# Side-chain swaps in a minibinder against a DnaJ domain protein

The starting design was a 94-residue minibinder that laid two helices against a largely helical site on a heat shock protein DnaJ domain protein from Pseudobacteroides. All structures were modelled, and every effect on binding is a computed estimate that has not been tested by experiment.

Target sequence, possibly a single domain of the protein: MGNEELNLMLEKLTKLRDQLVKLNEKTGALDRARGMREEILKVGWKGIMEKYHPDVNTQDPAANELFKMYKFVYEDMKKKMMDM

Starting binder: PPPPPPSSEDEERLRRKLKIAAKLIKKLTKILKSYIKAVKLEKAILKDDEDGDDDDEEAKAKKAKRLERILRAFLKMADETDEVDEEIDELKAQ

Backbone model:
């Protein structure tokens, strides 16, 4: 009786998890956010500056906007570490 | 010699698992709804840019700020999803 209810809830969890995975496969939005964090962790802030800093990408407005987004992600990561 | 397990301990353990499962269902449902909403907003912002005026500096700044808020939402959802995935795995392992 109780184990059957738990099994039904676990099945529902699996279905919801699958829906999120499929949604992210179509849109990529969550993976893009994760990817920015992972890149910062992998190459460090210095590595991000070497790739995207305006001084390296002079006169490229798209690169400047991307660098701002990476800076935003980096500051969010630091804030979470401080709040621990 | 170990004491026999009381039935109240088994019932309490099951009740805790049901509580955790219910909590995780609520969290995943909220994440799915937030994800869909954020994607729709992002697409709407980007569609406006196709017909936008490149000379309007104020409009560009407003667009960038809206996209930053959406990115914050996806960063939060990424954290919540990782947390939920871990809790589901722990629940299934019990």
């Amino acid at each position: 009786m109780g184990n059957e209810e738990l099994n039904l809830m676990l099945e529902k969890l699996t279905k919801l998890r699958d829906q999120l995975v499929k949604l992210n496969e179509k849109t990529g939005a969550l993976d893009r956010a994760r990817g920015m964090r992972e890149e910062i962790l992998k190459v460090g802030w210095k590595g991000i500056m070497e790739k995207y800093h305006p001084d390296v990408n002079t006169q490229d407005p798209a690169a400047n906007e991307l660098f701002k987004m990476y800076k935003f992600v980096y500051e969010d990561m630091k804030k979470k570490m401080m709040d621990m | 010699p170990p004491p026999p397990p009381p039935s109240s301990e088994d019932e309490e353990r099951l009740r805790r698992k049901l509580k955790i499962a219910a909590k995780l269902i609520k969290k995943l449902t909220k994440i799915l709804k937030s994800y869909i909403k954020a994607v729709k907003l992002e697409k709407a912002i980007l569609k406006d840019d196709e017909d936008g005026d490149d000379d309007d500096e104020e409009a560009k700044a407003k667009k960038a700020k809206r996209l930053e808020r959406i990115l914050r939402a996806f960063l939060k959802m990424a954290d919540e999803t990782d947390e939920v995935d871990e809790e589901i795995d722990e629940l299934k392992a019990q």

Along binder helix 1, L18, I25, L28 and L32 followed a nonpolar stripe formed by target L6, M9, L13, L16 and L20. Binder Y35 lay among target L20, L23, A29 and L30 and hydrogen-bonded to N24 and T27. On helix 2, binder L71 and L75 covered target A33 and V73, while binder D79, D82, D85 and D89 formed salt bridges along a basic surface comprising target R17, R34, R37 and K80. Each mutant was made from, and compared with, the best design so far, called the baseline.

## 1. A21V + L32W + A64F + L75V

The modelled interface after A21V + L32W + A64F + L75V was plausibly less stable. Binder W32 kept target L20 but lost L16 and Q19, and the shorter V75 no longer reached target A33, R37 or V73. These losses may have outweighed the wider contacts of binder V21 and F64. The baseline stood.

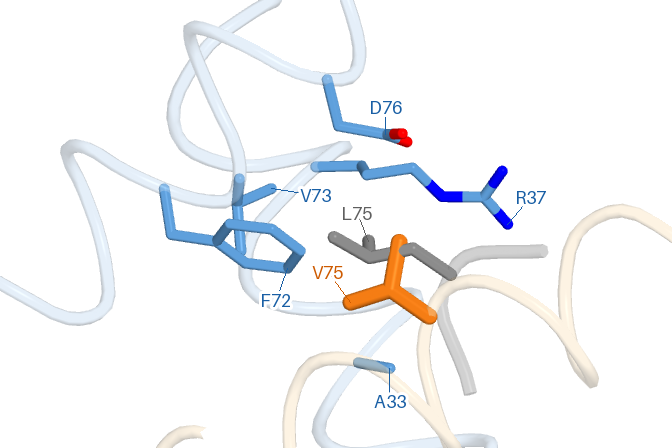
Binder L75V beside target A33, R37, F72, V73 and D76, with the old side chain gray, the new one orange and target residues blue. Each close-up shows one of several predicted models, with close polar atoms joined by dashes; the description keeps to bonds found in a majority of the models.

## 2. R72L + D79K

There was reason to expect that R72L + D79K weakened binding, and it was dropped. Binder D79 had paired with target R37 and K80, whereas lysine gave up those bridges and put a positive charge near K80. The charge reversal probably cost more than binder L72 gained by reaching target D76.

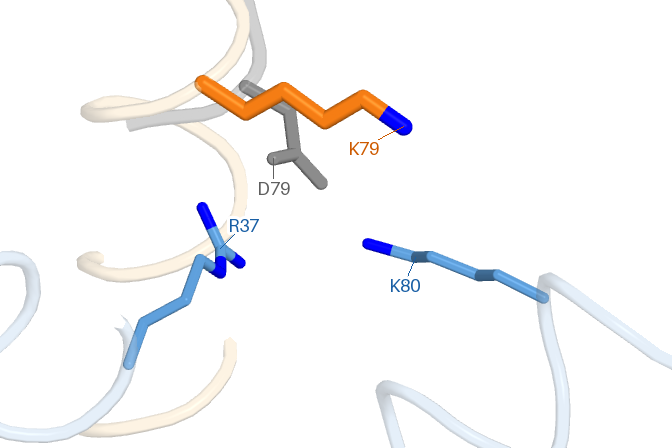
Binder D79K with target R37 and K80.

## 3. V39Q + E68W + R72M + M77V

On this prediction, V39Q + E68W + R72M + M77V would make binding weaker. Binder W68 gained target F72 as M72 largely withdrew from it, and binder V77 met target L30. The cost may have arisen elsewhere, since binder Y35 lost its hydrogen bond to the target A29 backbone, and the binder L75 backbone its bond to target R37. None of the swaps was kept.

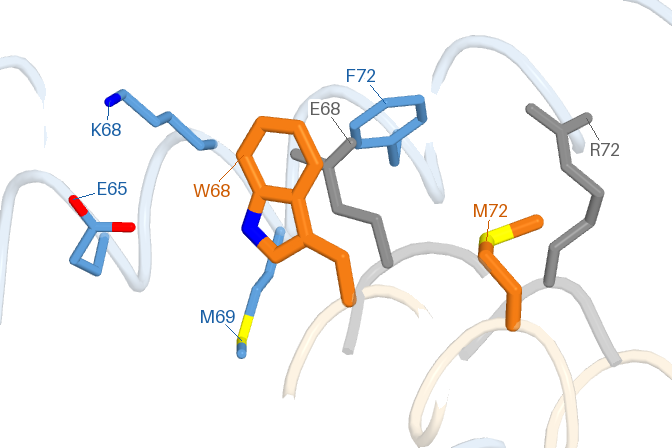
Binder E68W + R72M near target E65, K68, M69 and F72.

## 4. A21E + D79L

Incorporating A21E + D79L was predicted to reduce affinity, so the baseline remained. Binder E21 brought a carboxylate against nonpolar target L6, M9 and L10, while binder L79 traded salt bridges with target R37 and K80 for contact with F72, V73 and D76. Either the misplaced charge or the lost pairing could have been responsible.

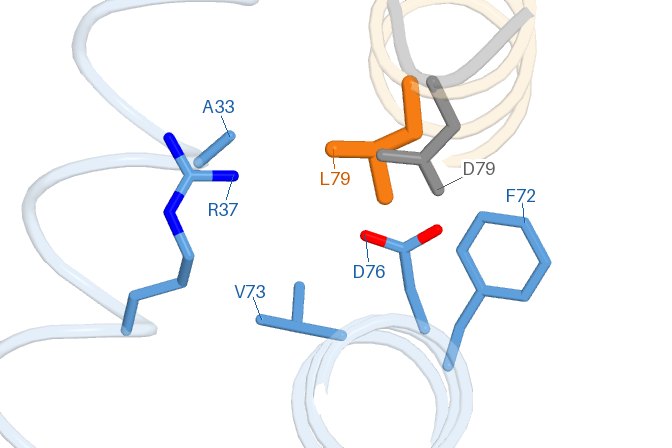
Binder D79L near target R37, F72, V73 and D76, with the old binder laid onto the new pose.

## 5. A64F + K92R

The A64F + K92R change seemed to help predicted binding, and it became the baseline. Where alanine had only grazed the target, binder F64 rested against target E65, K68 and M69, presumably burying more surface. Binder R92 kept the hydrogen bond to target T14 without the lysine's close approach to R17. Neither swap was isolated, and F64 had also featured in the unsuccessful first mutant.

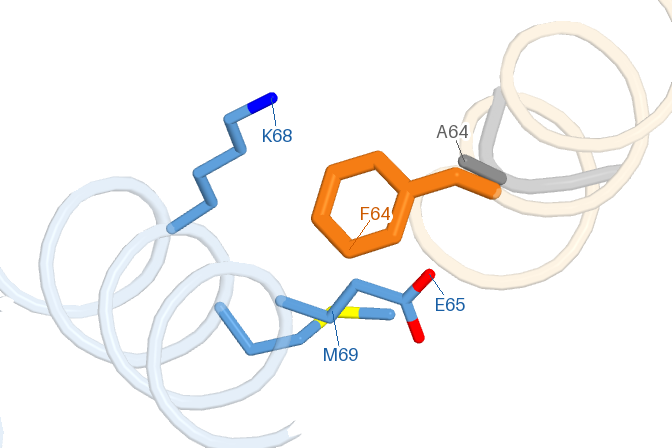
Binder A64F with target E65, K68 and M69.

## 6. E42Q + E68K + F74V + D82S

With E42Q + E68K + F74V + D82S, the modelled association seemed to deteriorate, and the mutant was set aside. Binder K68 and V74 retained their predecessors' partners. The likelier cause was the neutral binder Q42 and S82, which could not replace the salt bridges to target R32 and R34, respectively.

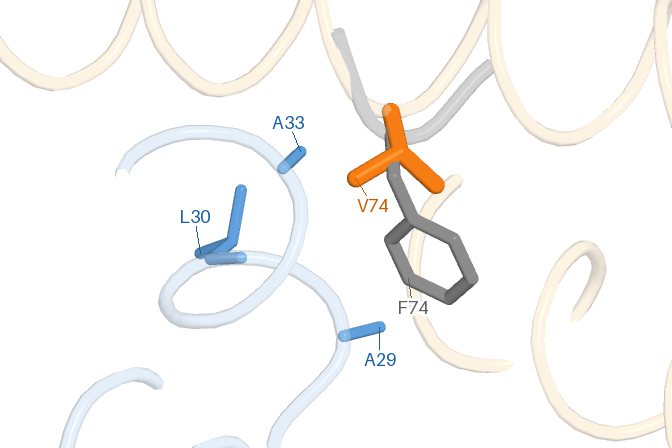
Binder F74V beside target A29, L30 and A33.

## 7. A22I + L32A + F74G

After A22I + L32A + F74G, the predicted interface was plausibly far less stable. Binder L32 had covered target L16, Q19 and L20, and binder F74 had covered target A29 and L30. Their small replacements scarcely reached the surface, and binder I22 offered no lasting contact in return. Glycine may also have loosened helix 2. The baseline was retained.

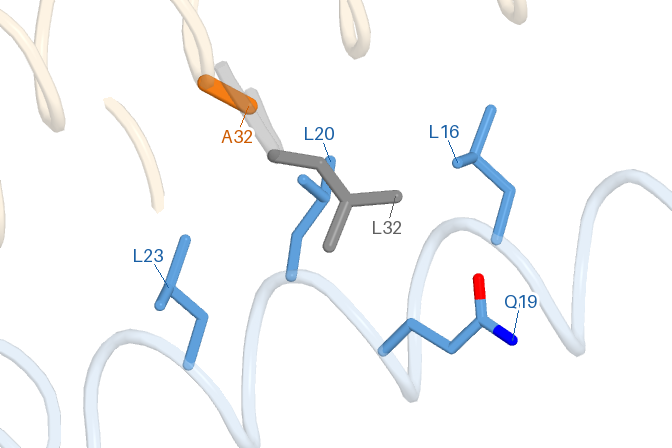
Binder L32A facing target L16, Q19, L20 and L23.

## 8. L18K + R92Y

There was reason to expect that L18K + R92Y made binding neither stronger nor weaker. Binder K18 preserved the leucine's packing and added a salt bridge to target E5, while binder Y92 hydrogen-bonded to target T14 and the L10 backbone. Losses elsewhere, including binder I25 against target L16, may have offset these gains. Neither swap was carried forward.

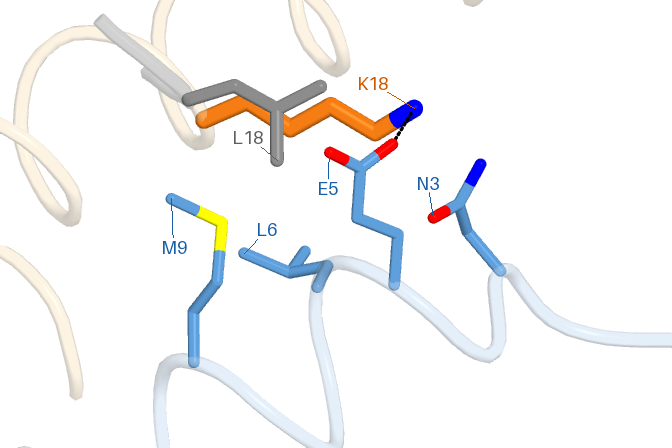
Binder L18K among target N3, E5, L6 and M9.

## 9. L14A + L24F + L75K

On this prediction, L14A + L24F + L75K would make binding far weaker, and it was discarded. The mutant could not be placed reliably on the target, so no new contacts explained the result. In the baseline, binder L14 had touched target G2 and L6, and binder L24 target L13. Binder L75 had sat by target A33, V73 and R37, a setting probably ill suited to lysine.

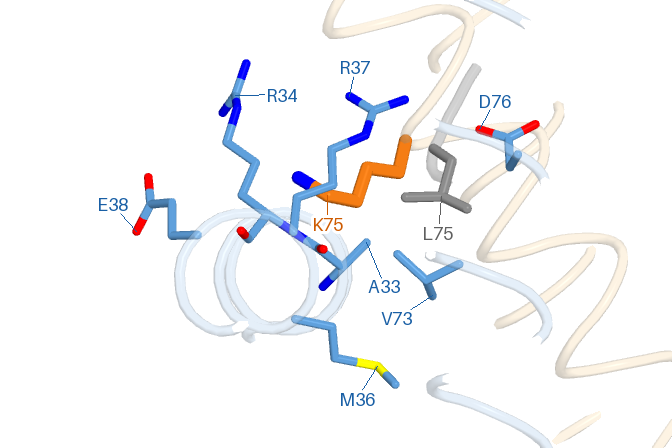
Binder L75K laid onto the earlier design's pose, near target A33, R37, V73 and D76.

## 10. E12R + E68L

Incorporating E12R + E68L was predicted to leave affinity about the same. Binder position 12 made no persistent contact with either side chain. Binder L68 added target M69 to the existing contact with F72, but binder L28 and L75 lost packing against target R17 and R37, respectively, perhaps evening the balance. The baseline did not change.

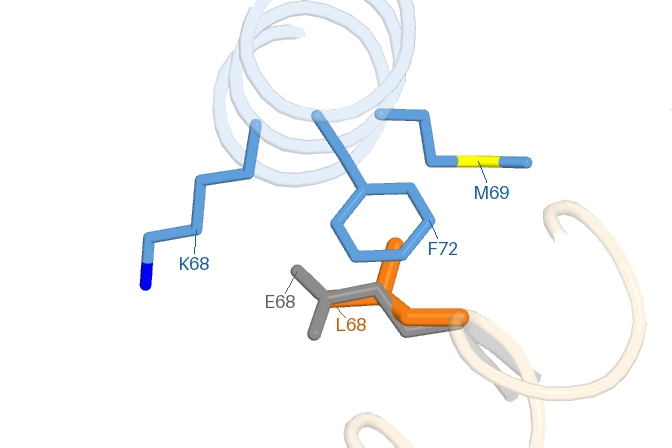
Binder E68L with target K68, M69 and F72.

## 11. Y35R + V39I + R92D

The Y35R + V39I + R92D change seemed to hurt predicted binding greatly and was not adopted. Binder R35 still touched target L20 and L23 but lacked the tyrosine's hydrogen bonds to N24, T27 and the A29 and L30 backbone. A flexible, charged chain was probably a poor substitute for a ring bearing a hydroxyl. Binder D92 also lost the bond to target T14.

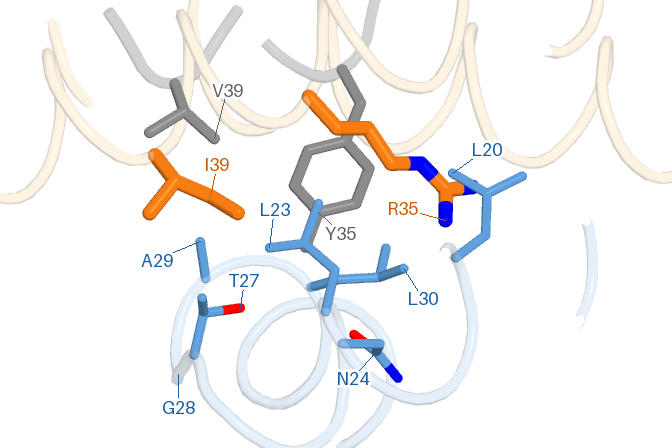
Binder Y35R + V39I around target L20, L23, N24, T27, A29 and L30.

## 12. F74W + L75E + D85K

With F74W + L75E + D85K, the computed association seemed to deteriorate sharply, leaving the baseline in place. Binder E75 formed a salt bridge with target R37 but relinquished V73 and D76, and binder K85 lost the aspartate's bridge to target R17. Binder W74 kept target A29 and L30, although its bulk may have disturbed binder Y35, which lost its bond to the target A29 backbone.

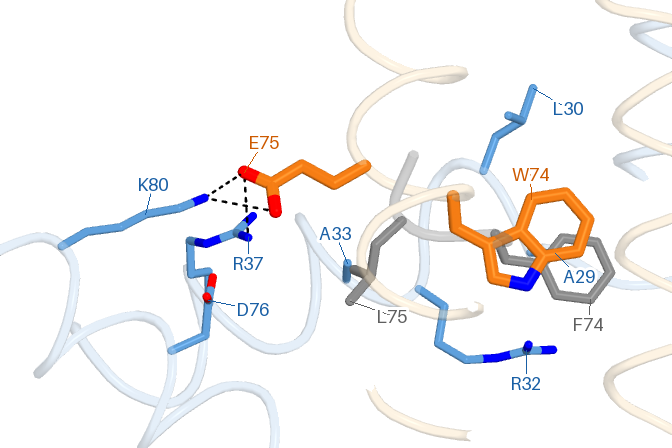
Binder L75E + F74W near target A29, L30, A33, R37 and D76.

## 13. L71I + I88R

The modelled interface after L71I + I88R was plausibly less stable, and neither swap survived. Binder L71 had reached target A33, M36, M69, F72 and V73, whereas isoleucine, which branches nearer the backbone, met only F72. Binder R88 also placed a positive charge beside target R17. Shape and repulsion may both have contributed.

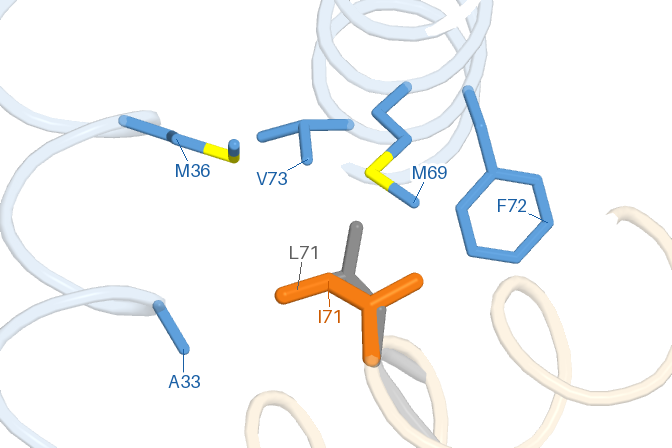
Binder L71I among target A33, M36, M69, F72 and V73.

## 14. Y35H + F64V + L75I + D82Y

There was reason to expect weaker binding from Y35H + F64V + L75I + D82Y. Of the tyrosine's hydrogen bonds, binder H35 preserved only that to target T27. Binder V64 retained just target K68, binder I75 just target V73, and binder Y82 forfeited the bridge to target R34. The damage was probably distributed, and the baseline stayed.

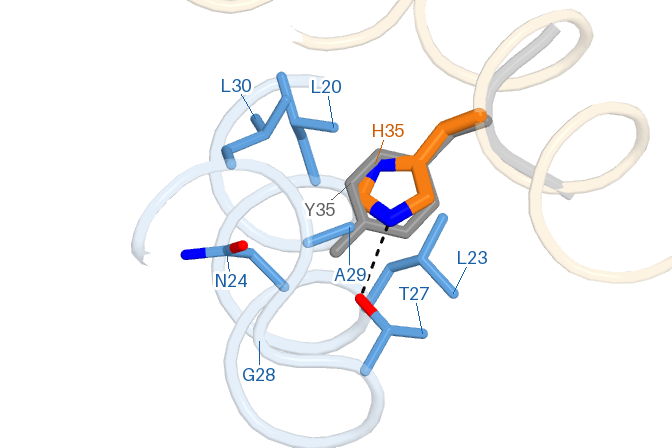
Binder Y35H with target L23, N24, T27, A29 and L30.

## 15. L32I + E68L + A78L + I88D

On this prediction, L32I + E68L + A78L + I88D would make binding stronger, and the mutant became the baseline. Binder D88 kept contact with target L13 and formed a salt bridge with R17, the residue that arginine here had confronted with like charge. Binder I32 preserved the leucine's partners, L78 lay against target A33 and R34, and binder L68 added target M69. E68L had earlier accompanied no clear gain, which suggested a role for the other swaps without singling one out.

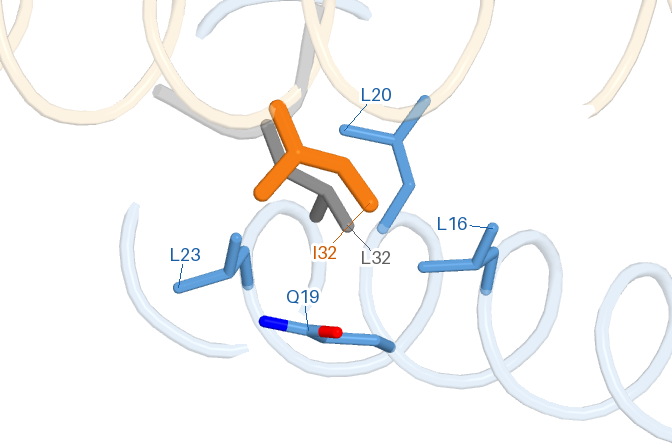
Binder L32I facing target L16, Q19, L20 and L23.

## 16. T29E + R72G + M77L

Incorporating T29E + R72G + M77L was predicted to boost affinity, and all three swaps entered the baseline. Binder T29 had only brushed target L16, but the longer glutamate lay against it and formed a salt bridge with target K12. This was the most evident explanation, though not an isolated one. Binder G72 and L77 made little contact, while binder L75 gained target F72.

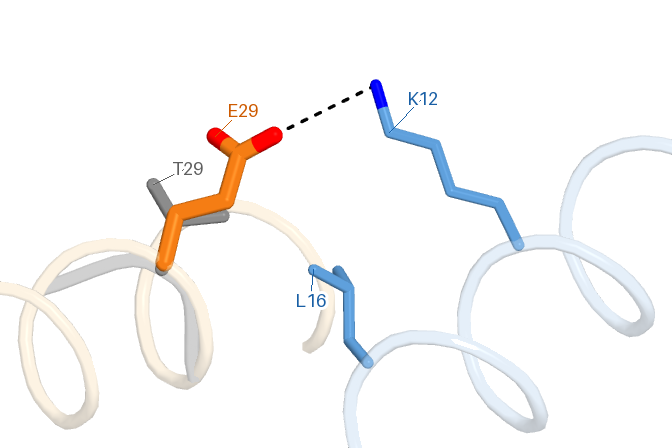
Binder T29E with target K12 and L16.

## 17. A22G + I36K + D89N

The A22G + I36K + D89N change seemed to do essentially nothing to predicted binding and was not kept. Binder position 22 remained marginal, and K36 touched target L23 as isoleucine had. Binder N89 lost the bridge to target R17, perhaps tolerably because binder D85 and D88 already paired with that arginine.

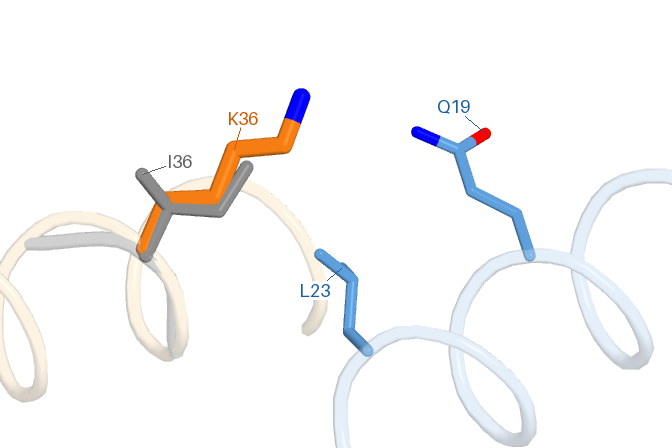
Binder I36K beside target Q19 and L23.

## The final design and the target's preferences

The best design was mutant 16, which carried T29E + L32I + A64F + E68L + R72G + M77L + A78L + I88D + K92R. It was predicted to be far better than the starting design, and its interface was modelled with confidence.

Final binder: PPPPPPSSEDEERLRRKLKIAAKLIKKLEKIIKSYIKAVKLEKAILKDDEDGDDDDEEAKAKKFKRLLRILGAFLKLLDETDEVDEEDDELRAQ

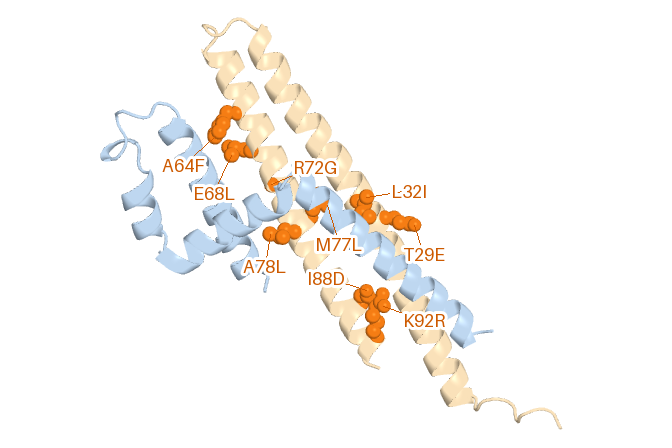
The final complex, with the target pale blue, the binder pale orange and side chains that differ from the start as orange spheres.

Because swaps always came in groups, the preferences of individual positions remain inferences. On binder helix 1, the predictions favored nonpolar side chains along the target stripe from L6 to L20, with leucine or isoleucine at binder position 32 rather than alanine or tryptophan. They favored tyrosine at 35, which combined packing with hydrogen bonds to target N24 and T27, and glutamate at binder position 29, opposite target K12.

On binder helix 2, they favored F64, L71, F74 and L75, with L68 and L78 also accommodated, covering the target patches around A29, L30 and A33 and around M69, F72 and V73. Acidic side chains suited the target's basic residues: binder E42 faced target R32, binder D79 target R37 and K80, binder D82 target R34, and binder D85 and D88 target R17. A hydrogen-bond donor at binder position 92 suited target T14.

The predictions disfavored mutants that removed or reversed those acids, stripped the side chains at binder positions 32 and 74, or replaced Y35. They likewise disfavored those that exchanged leucine for a β-branched residue at binder position 71 or 75, or put a charge of either sign at 75.